# Modelling changes to an antibody against a Larsenimonas DUF4174 protein

The starting design is an antibody Fv that sits across the helical surface and neighbouring loops and strands of a DUF4174 domain-containing protein from Larsenimonas. All structures and effects on binding described here come from computational prediction, not laboratory measurement.

Target sequence: MKLFGCFLLLTTALLGATSSYAREAANPLNADQWQARPLILITPSAGNSQYLRMRRELKNQQEDFDRRDMVLYTIESGIGYHDGAPMTDAETSALLNDLGTTPDSRVIVILIGKDGGKKVEQRGYVNPEQLFSTIDNMPMRQRESSR

Starting design: VH: EVQLQESGPSLVKPSQTLSLTCSVTGDSGIYDYWSWIRKFPGNKLEYMGYISDFGRTEYHPSLKSRISITRDTSKNQYYLQLNSVTTEDTATYYCASHGLDVWGAGTTVTVSS VL: DIVLTQSPATLSVTPGDSVSLSCRASQSVDNALHWYQQKSHESPRLLIKYASLRDSGIPSRFSGSGSGTDFTLSINSVETEDFGMYFCQQGFGDIATFGGGTKLEIK

This is the structural model for those sequences.
């Protein structure tokens, strides 16, 4: 009985470890891994000045955004959007759980690399050119450019 | 250039609904959030609320029970409805772009018996 | 609500004078503080955005400074076209709020 108990605990630990690193099935970032660089903007209000500034500046630089395989997610007062379409509550919850961010009255800016890793997490305004420069210094981005 | 023009009645009776239209011209799609603001006699400005490019609205808490902002994208028009008005709703009403950098000319509404 | 307190309520000046207008926020608004001019029978005009950035076409005699709770609009050498109302506005909280305004009038 003790030997079987130790074996079950080891098996349970392995399953727990693998599930703790996997994204939920509803998480929209699953489709982005190795394909895109998600930029997530989280704001308590869509009228927030820093959020609106970033939205307008990103829109004005759409070509530079697209050239880096970036995709935009916005979460406005808890409501998620992807490419101008509403996300489901399940998708939004899965995304927020994955990001693990605490609420803030400022805009929260998160950049995810193609490997699925969080590369930037900042509170408040981030200049889009700084985000582009961060991407351009990544090894994977440099390999794309050498092609 | 983006231009905003408010239209609607200049006189509304107490307990009625105030309805205003904001007509947007010259926008090539850069502006996607639209706000309503009012200025009371005595130069006090109040932000009333906005509508987003996804149709989502957020309102000033004091107005939340009586305000509605809607849109008609085919006409490029945005609408303010304020229910159960009183004389304290007498103001000049403005529509504006997000970030409040482009404003309409304003329309003065008097609420009086 | 984030309350913005502007002072003074009125400034009476002669063209050529330099002036400073104050806006104080009841809590930090970072740099999400904007300044507007409104002349009689006109709509508000954005002057200064994000505490210190002039909007396009705004003369260099206008400048803004401050962060957090204390903000200043400066007008170096007031011109006759500058007389009117000046408002600050915060875009940090859940809903925007405005200061009570400062009237700039000719002495």
């Amino acid at each position: 009985m003790k030997l079987f108990g130790c074996f079950l605990l080891l098996t349970t630990a392995l399953l727990g470890a693998t599930s703790s690193y996997a994204r939920e099935a509803a998480n929209p970032l699953n489709a982005d891994q190795w394909q895109a660089r998600p930029l997530i903007l989280i704001t308590p209000s869509a009228g927030n000045s820093q959020y609106l500034r970033m939205r307008r500046e990103l829109k004005n630089q759409q070509e530079d955004f697209d050239r880096r395989d970036m995709v935009l997610y916005t979460i406005e007062s808890g409501i998620g959007y992807h490419d101008g379409a509403p996300m489901t509550d399940a998708e939004t919850s899965a995304l927020l759980n994955d990001l693990g961010t605490t609420p803030d009255s400022r805009v929260i800016v998160i950049l995810i690399g193609k490997d699925g890793g969080k590369k930037v997490e900042q509170r408040g305004y981030v200049n889009p050119e700084q985000l582009f420069s961060t991407i351009d210094n990544m090894p994977m981005r440099q390999r794309e450019s050498s092609r | 250039e983006v231009q905003l023009q408010e239209s609607g009645p200049s006189l509304v009776k107490p307990s009625q609904t105030l309805s205003l239209t904001c007509s947007v011209t010259g926008d090539s799609g850069i502006y996607d959030y639209w706000s309503w603001i009012r200025k009371f006699p005595g130069n006090k400005l109040e932000y009333m609320g906005y509508i987003s490019d996804f149709g989502r609205t957020e309102y000033h808490p004091s107005l939340k029970s009586r305000i509605s902002i809607t849109r008609d994208t085919s006409k490029n028009q945005y609408y303010l409805q304020l229910n159960s008005v009183t004389t304290e709703d007498t103001a000049t009403y403005y529509c504006a772009s997000h970030g409040l950098d482009v404003w309409g000319a304003g329309t003065t509404v008097t609420v009086s018996s | 609500d984030i309350v913005l307190t502007q002072s003074p309520a009125t400034l009476s000046v002669t063209p050529g004078d330099s002036v400073s207008l104050s806006c104080r926020a009841s809590q930090s608004v970072d740099n999400a503080l904007h300044w507007y001019q409104q002349k009689s029978h006109e709509s508000p005009r954005l002057l200064i955005k994000y505490a210190s950035l002039r909007d396009s076409g705004i003369p260099s005699r206008f400048s803004g400074s401050g962060s957090g709770t204390d903000f200043t609009l400066s007008i170096n050498s007031v011109e006759t076209e500058d007389f009117g109302m000046y408002f600050c506005q915060q875009g940090f909280g859940d809903i925007a709020t405005f200061g009570g305004g400062t009237k700039l009038e000719i002495k």

Numbering runs sequentially along each chain, without an antibody scheme, and binder residues are labelled heavy or light. Heavy D32 forms salt bridges with target R55 and K59, while heavy Y31 and D101 engage target R56. Light H34 and G91 hydrogen-bond to target S49, and heavy F54 rests against target Y81 and G84.

## 1. Heavy E58D, heavy D101Y, light L53A

The predicted affinity of this variant comes out far behind that of the starting design. Originally, heavy E58 hydrogen-bonds to target S77, heavy D101 pairs with target R56, and light L53 grazes target R53. The variant cannot be placed reliably. Removing the charge beside target R56 is a plausible cause, although no change is tested alone.

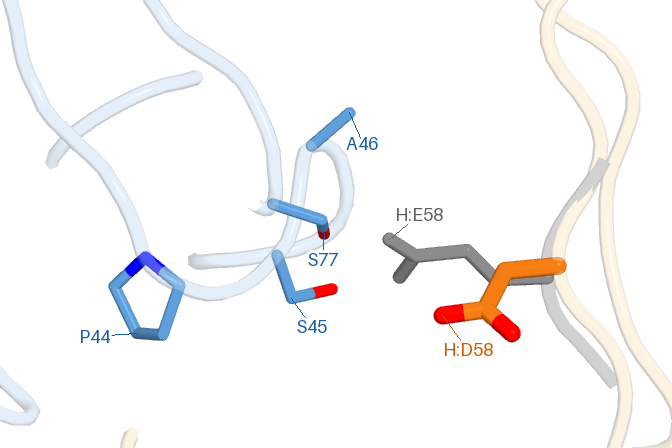
Heavy E58D is overlaid on the earlier pose near target S45, A46 and S77, with the old side chain gray, the new one orange and target residues blue. Here and below, any dashes link polar atoms that lie close in one sampled model; a bond that most other predictions lack is treated as absent in the text.

## 2. Light N31T, light A32R, light F92H

For these changes, the predicted verdict is strongly destabilizing for binding. Light N31 and A32 only brush target Q50 and S49, respectively, while light F92 lies against target S105. No dependable pose emerges afterwards; arginine may be too large for the space beside target S49.

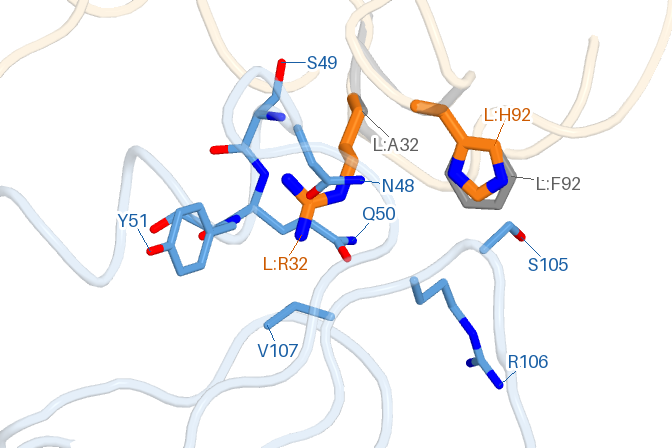
Light A32R and F92H are overlaid on the earlier pose near target S49, S105 and R106.

## 3. Heavy I30L, heavy R56V, heavy H98Y

This combination produces looser predicted binding than the starting design. Heavy L30 remains marginal, like the isoleucine before it, and heavy V56 gives up the packing against target I79. Heavy Y98 keeps histidine's contact with target L52, adds target A46 and G47, and hydrogen-bonds to the latter's backbone. However, heavy D32 loses its salt bridge to target K59, and the losses apparently outweigh the gains.

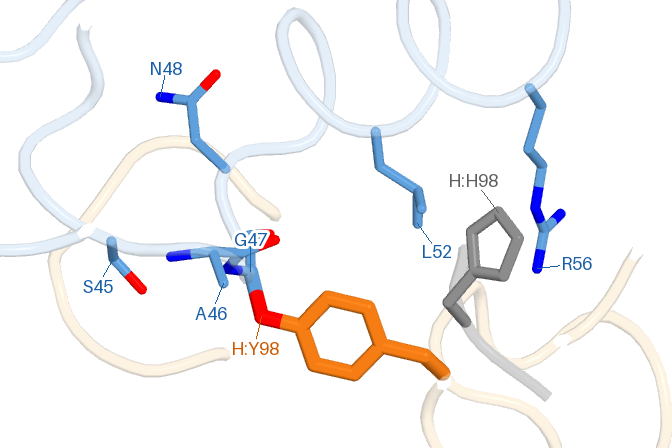
Heavy H98Y is shown with target A46, G47 and L52.

## 4. Light A32Y

Set against the starting design, light A32Y comes out far behind in predicted affinity. Alanine just reaches target S49, whereas tyrosine leaves the binder without a trustworthy placement. This single change suggests that bulk is unwelcome here.

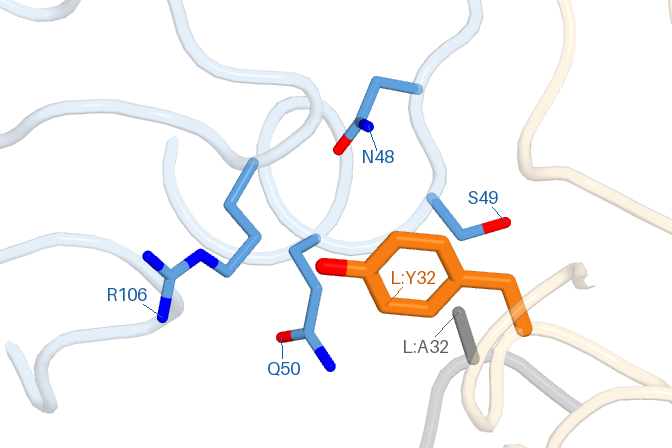
Light A32Y is shown with target N48, S49 and Q50.

## 5. Heavy F54H

The change is heavy F54H, and the computed verdict is stabilizing for binding. Both rings lie against target Y81 and G84, so the contacts do not explain the gain. Heavy H54 is carried forward in the best design so far.

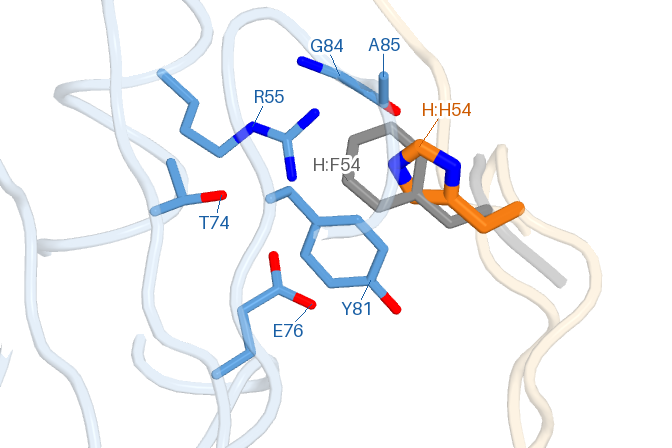
Heavy F54H is shown with target E76, Y81 and G84.

## 6. Heavy I30L, heavy D32Y, light Y50N

Compared with the best design so far, these changes produce looser modelled binding. Heavy Y32 still touches target R55 and K59, but a neutral ring cannot reproduce aspartate's salt bridges. Heavy L30 no longer packs against target R56, and light N50 retains target R53 while releasing target S49 and Q50. Heavy Y33 also loses its hydrogen bond to target R55. Lost charge pairing and reduced packing may both contribute.

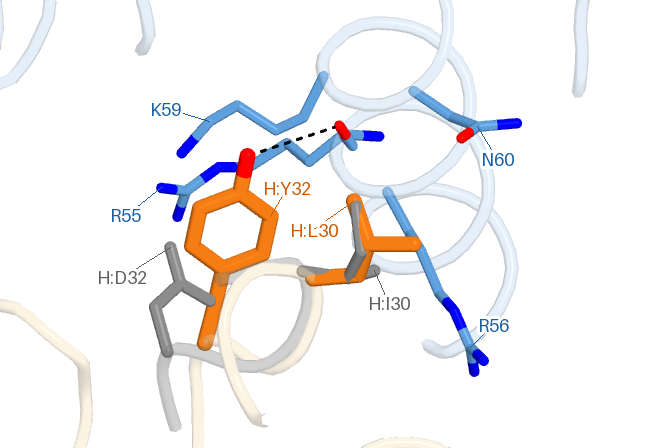
Heavy I30L and D32Y are shown with target R55, R56, K59 and N60.

## 7. Light D30T, light Y50K, light G93D

The expected affinity of this variant falls far behind that of the best design so far. Beforehand, light Y50 covers target S49, Q50 and R53, light D30 skims target R106, and light G93 skims the loop around target G47. The new pose is uncertain. Lysine near target R53 could cause repulsion, and replacing glycine could crowd the loop.

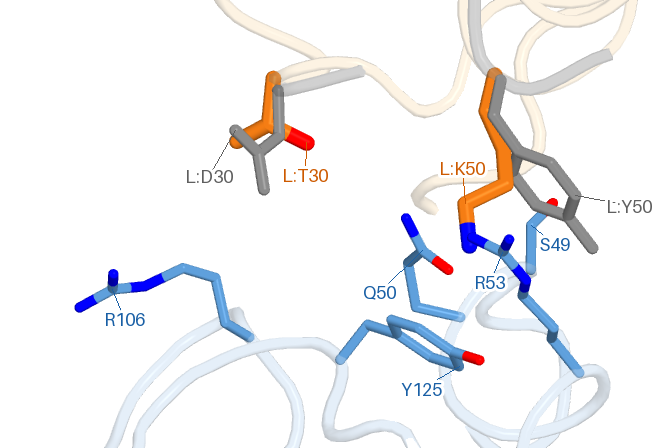
Light Y50K and D30T are overlaid on the earlier pose near target S49, R53 and R106.

## 8. Heavy H98D

For heavy H98D, the prediction is stabilizing for binding. Histidine lies against target G47 and L52; aspartate keeps the latter contact and gains a salt bridge and a backbone hydrogen bond with target R56. This charge pairing seems to outweigh losses elsewhere: the hydrogen bonds from heavy Y33 to target R55 and E76, and the salt bridge from heavy D53 to target R55. The change is kept.

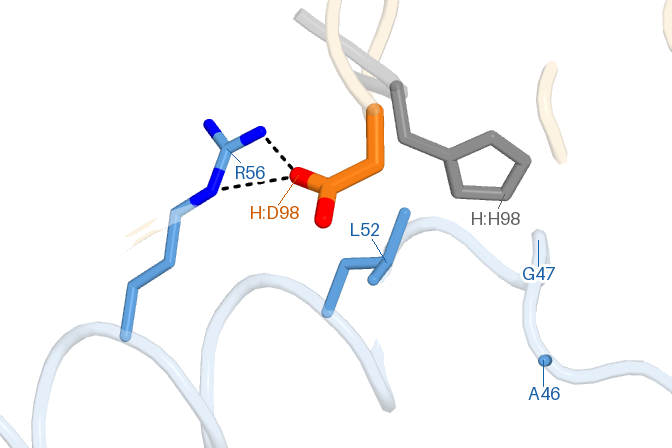
Heavy H98D is shown with target G47, L52 and R56.

## 9. Heavy Y50W, heavy R56K, heavy G99P

Together these changes produce roughly equivalent predicted binding. Heavy W50 extends tyrosine's contact with target A46 to target G47. Heavy K56 trades packing against target I79 for a salt bridge with target E76. Heavy P99 meets target S49, whereas glycine brushes target L52 and R56. Other contacts shift too, with heavy Y33 regaining target E76 and heavy I30 releasing target K59. The exchanges appear to cancel, and none is kept.

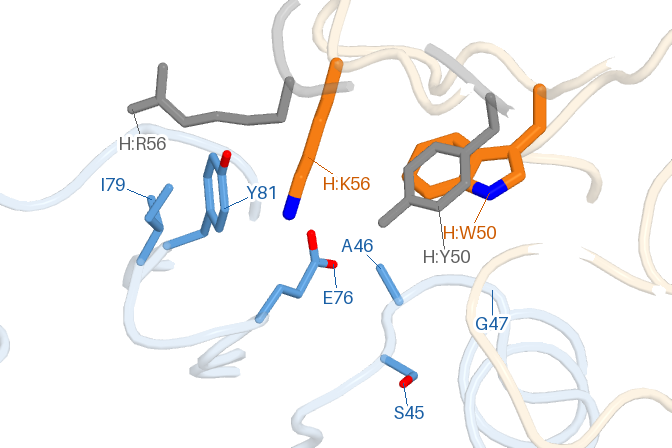
Heavy R56K and Y50W are shown with target A46, G47, E76 and I79.

## 10. Heavy I30F, heavy G99L, light N31D

The predicted affinity of this variant comes out ahead of the best design so far. Heavy L99 supplies a hydrophobic side chain against target L52 and R56, which glycine scarcely reaches. Light D31 turns a glancing contact with target Q50 into a hydrogen bond. Heavy F30 stays against target R56 but exchanges target K59 for N60, and heavy G29 and D98 lose backbone hydrogen bonds. Fuller packing along the helix may help, although the credit cannot be divided. All three changes are carried forward.

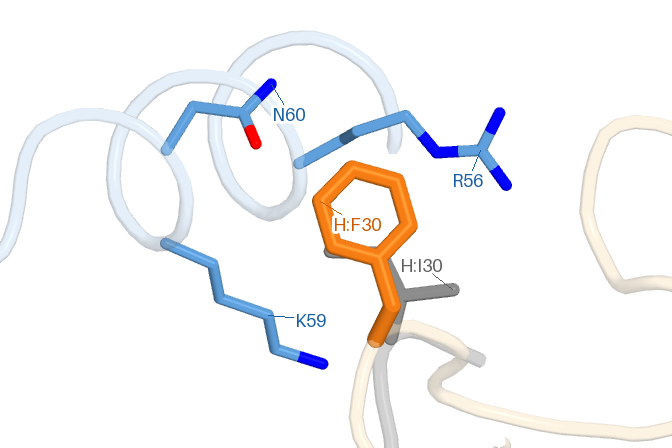
Heavy I30F is shown with target R56, K59 and N60.

## 11. Light A32Y

The change is again light A32Y, now in the updated design, and the predicted verdict is destabilizing for binding. Tyrosine presses against target S49 and Q50, where alanine makes little contact. The heavy chain readjusts, gaining hydrogen bonds to target K59 and G47 while heavy D32 loses packing against target R55. The contacts give no clear cause, but the result again suggests that a large side chain disturbs the fit.

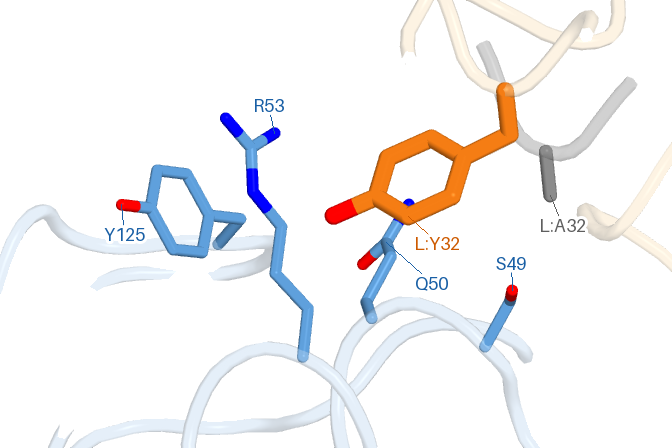
Light A32Y is shown with target S49, Q50 and R53.

## 12. Heavy F30Y, heavy Y50T, heavy D98R

These changes produce much looser computed binding than the best design so far. Heavy Y30 adds a hydrogen bond to target N60, but the short heavy T50 loses tyrosine's hold on target A46 and G47. Heavy R98 contacts target A46 and L52 while forfeiting the salt bridge to target R56. Reversing the charge beside that arginine is probably costly, consistent with variant 8.

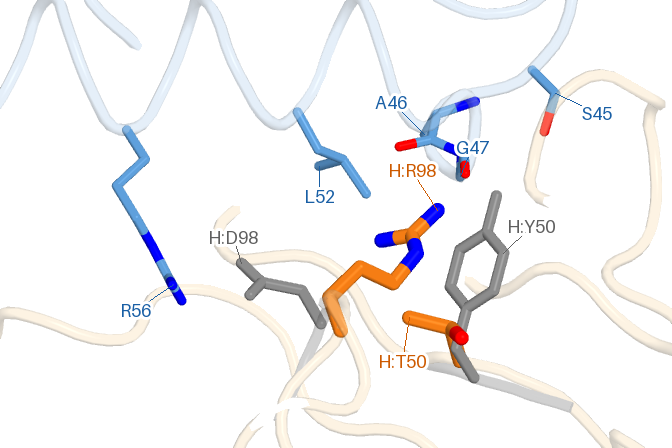
Heavy D98R and Y50T are shown with target A46, G47, L52 and R56.

## 13. Heavy G29D, heavy F30L, heavy Y33L

Set against the best design so far, this variant comes out ahead in modelled affinity. Heavy D29 makes a backbone hydrogen bond with target K59, which glycine only grazes, and heavy position 30 moves its packing from target R56 and N60 to the same lysine. Heavy L33 keeps target L52 and exchanges target G47 for A46. Heavy Y50 gains a hydrogen bond to target S45 as heavy H54 loses one to target G84. The altered loop may seat better as a unit, and all three changes are kept.

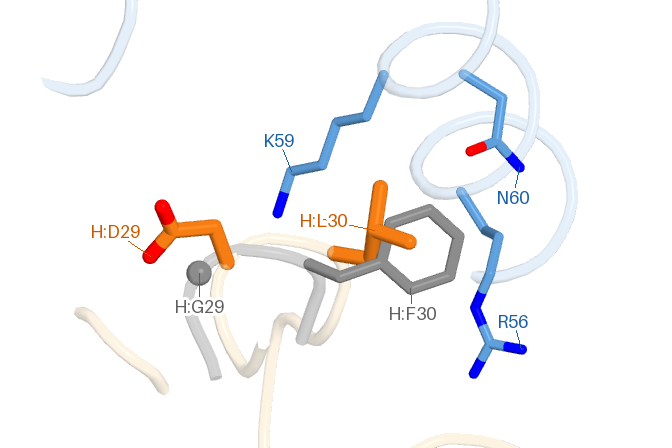
Heavy F30L and G29D are shown with target R56, K59 and N60.

## 14. Heavy H54V, light D30N, light Y50W

For this combination, the computed verdict is destabilizing for binding. Heavy V54 retains target Y81 but not G84, and light N30 largely withdraws from target R106. Light W50 still covers target S49 and R53 but lacks tyrosine's hydrogen bond to the serine backbone. Light D31 also loses its bond to target Q50. New heavy-chain hydrogen bonds to target G47 and S77 apparently fail to compensate, and the changes are dropped.

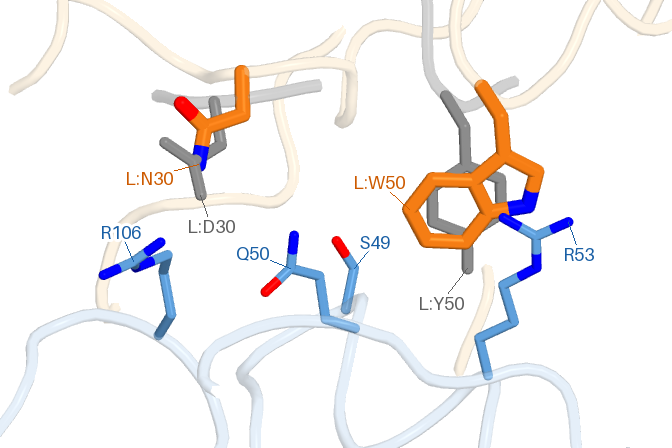
Light Y50W and D30N are shown with target S49, Q50, R53 and R106.

## What the predictions favor

Variant 13 is the best design overall, with far better predicted binding than the start. It carries heavy G29D, I30L, Y33L, F54H, H98D and G99L, together with light N31D.

Final design: VH: EVQLQESGPSLVKPSQTLSLTCSVTGDSDLYDLWSWIRKFPGNKLEYMGYISDHGRTEYHPSLKSRISITRDTSKNQYYLQLNSVTTEDTATYYCASDLLDVWGAGTTVTVSS VL: DIVLTQSPATLSVTPGDSVSLSCRASQSVDDALHWYQQKSHESPRLLIKYASLRDSGIPSRFSGSGSGTDFTLSINSVETEDFGMYFCQQGFGDIATFGGGTKLEIK

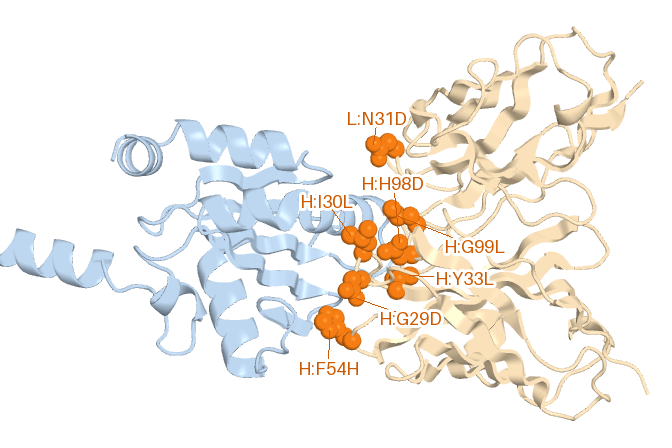
The final complex shows the target in pale blue, the binder in pale orange and side chains that differ from the start as orange spheres.

The predictions favor acidic side chains facing the target's basic helix: heavy D32 at target R55 and K59, and heavy D98 and D101 at target R56. Around them, heavy Y31 and leucines at heavy 30, 33 and 99 provide packing, while heavy Y50 holds the target loop from S45 to G47. Histidine is preferred to phenylalanine at heavy 54, beside target Y81. Only heavy F54H and H98D show their benefit in isolation.

On the light chain, the favored arrangement surrounds target S49 with hydrogen bonds from light H34, Y50 and G91, keeps light 32 small, and places light D30 and D31 at target R106 and Q50. The predictions argue most directly against bulk at light 32. With less certainty, because those changes come in groups, they also disfavor replacing light Y50, removing the acids that pair with the helix, or putting a positive charge at heavy 98.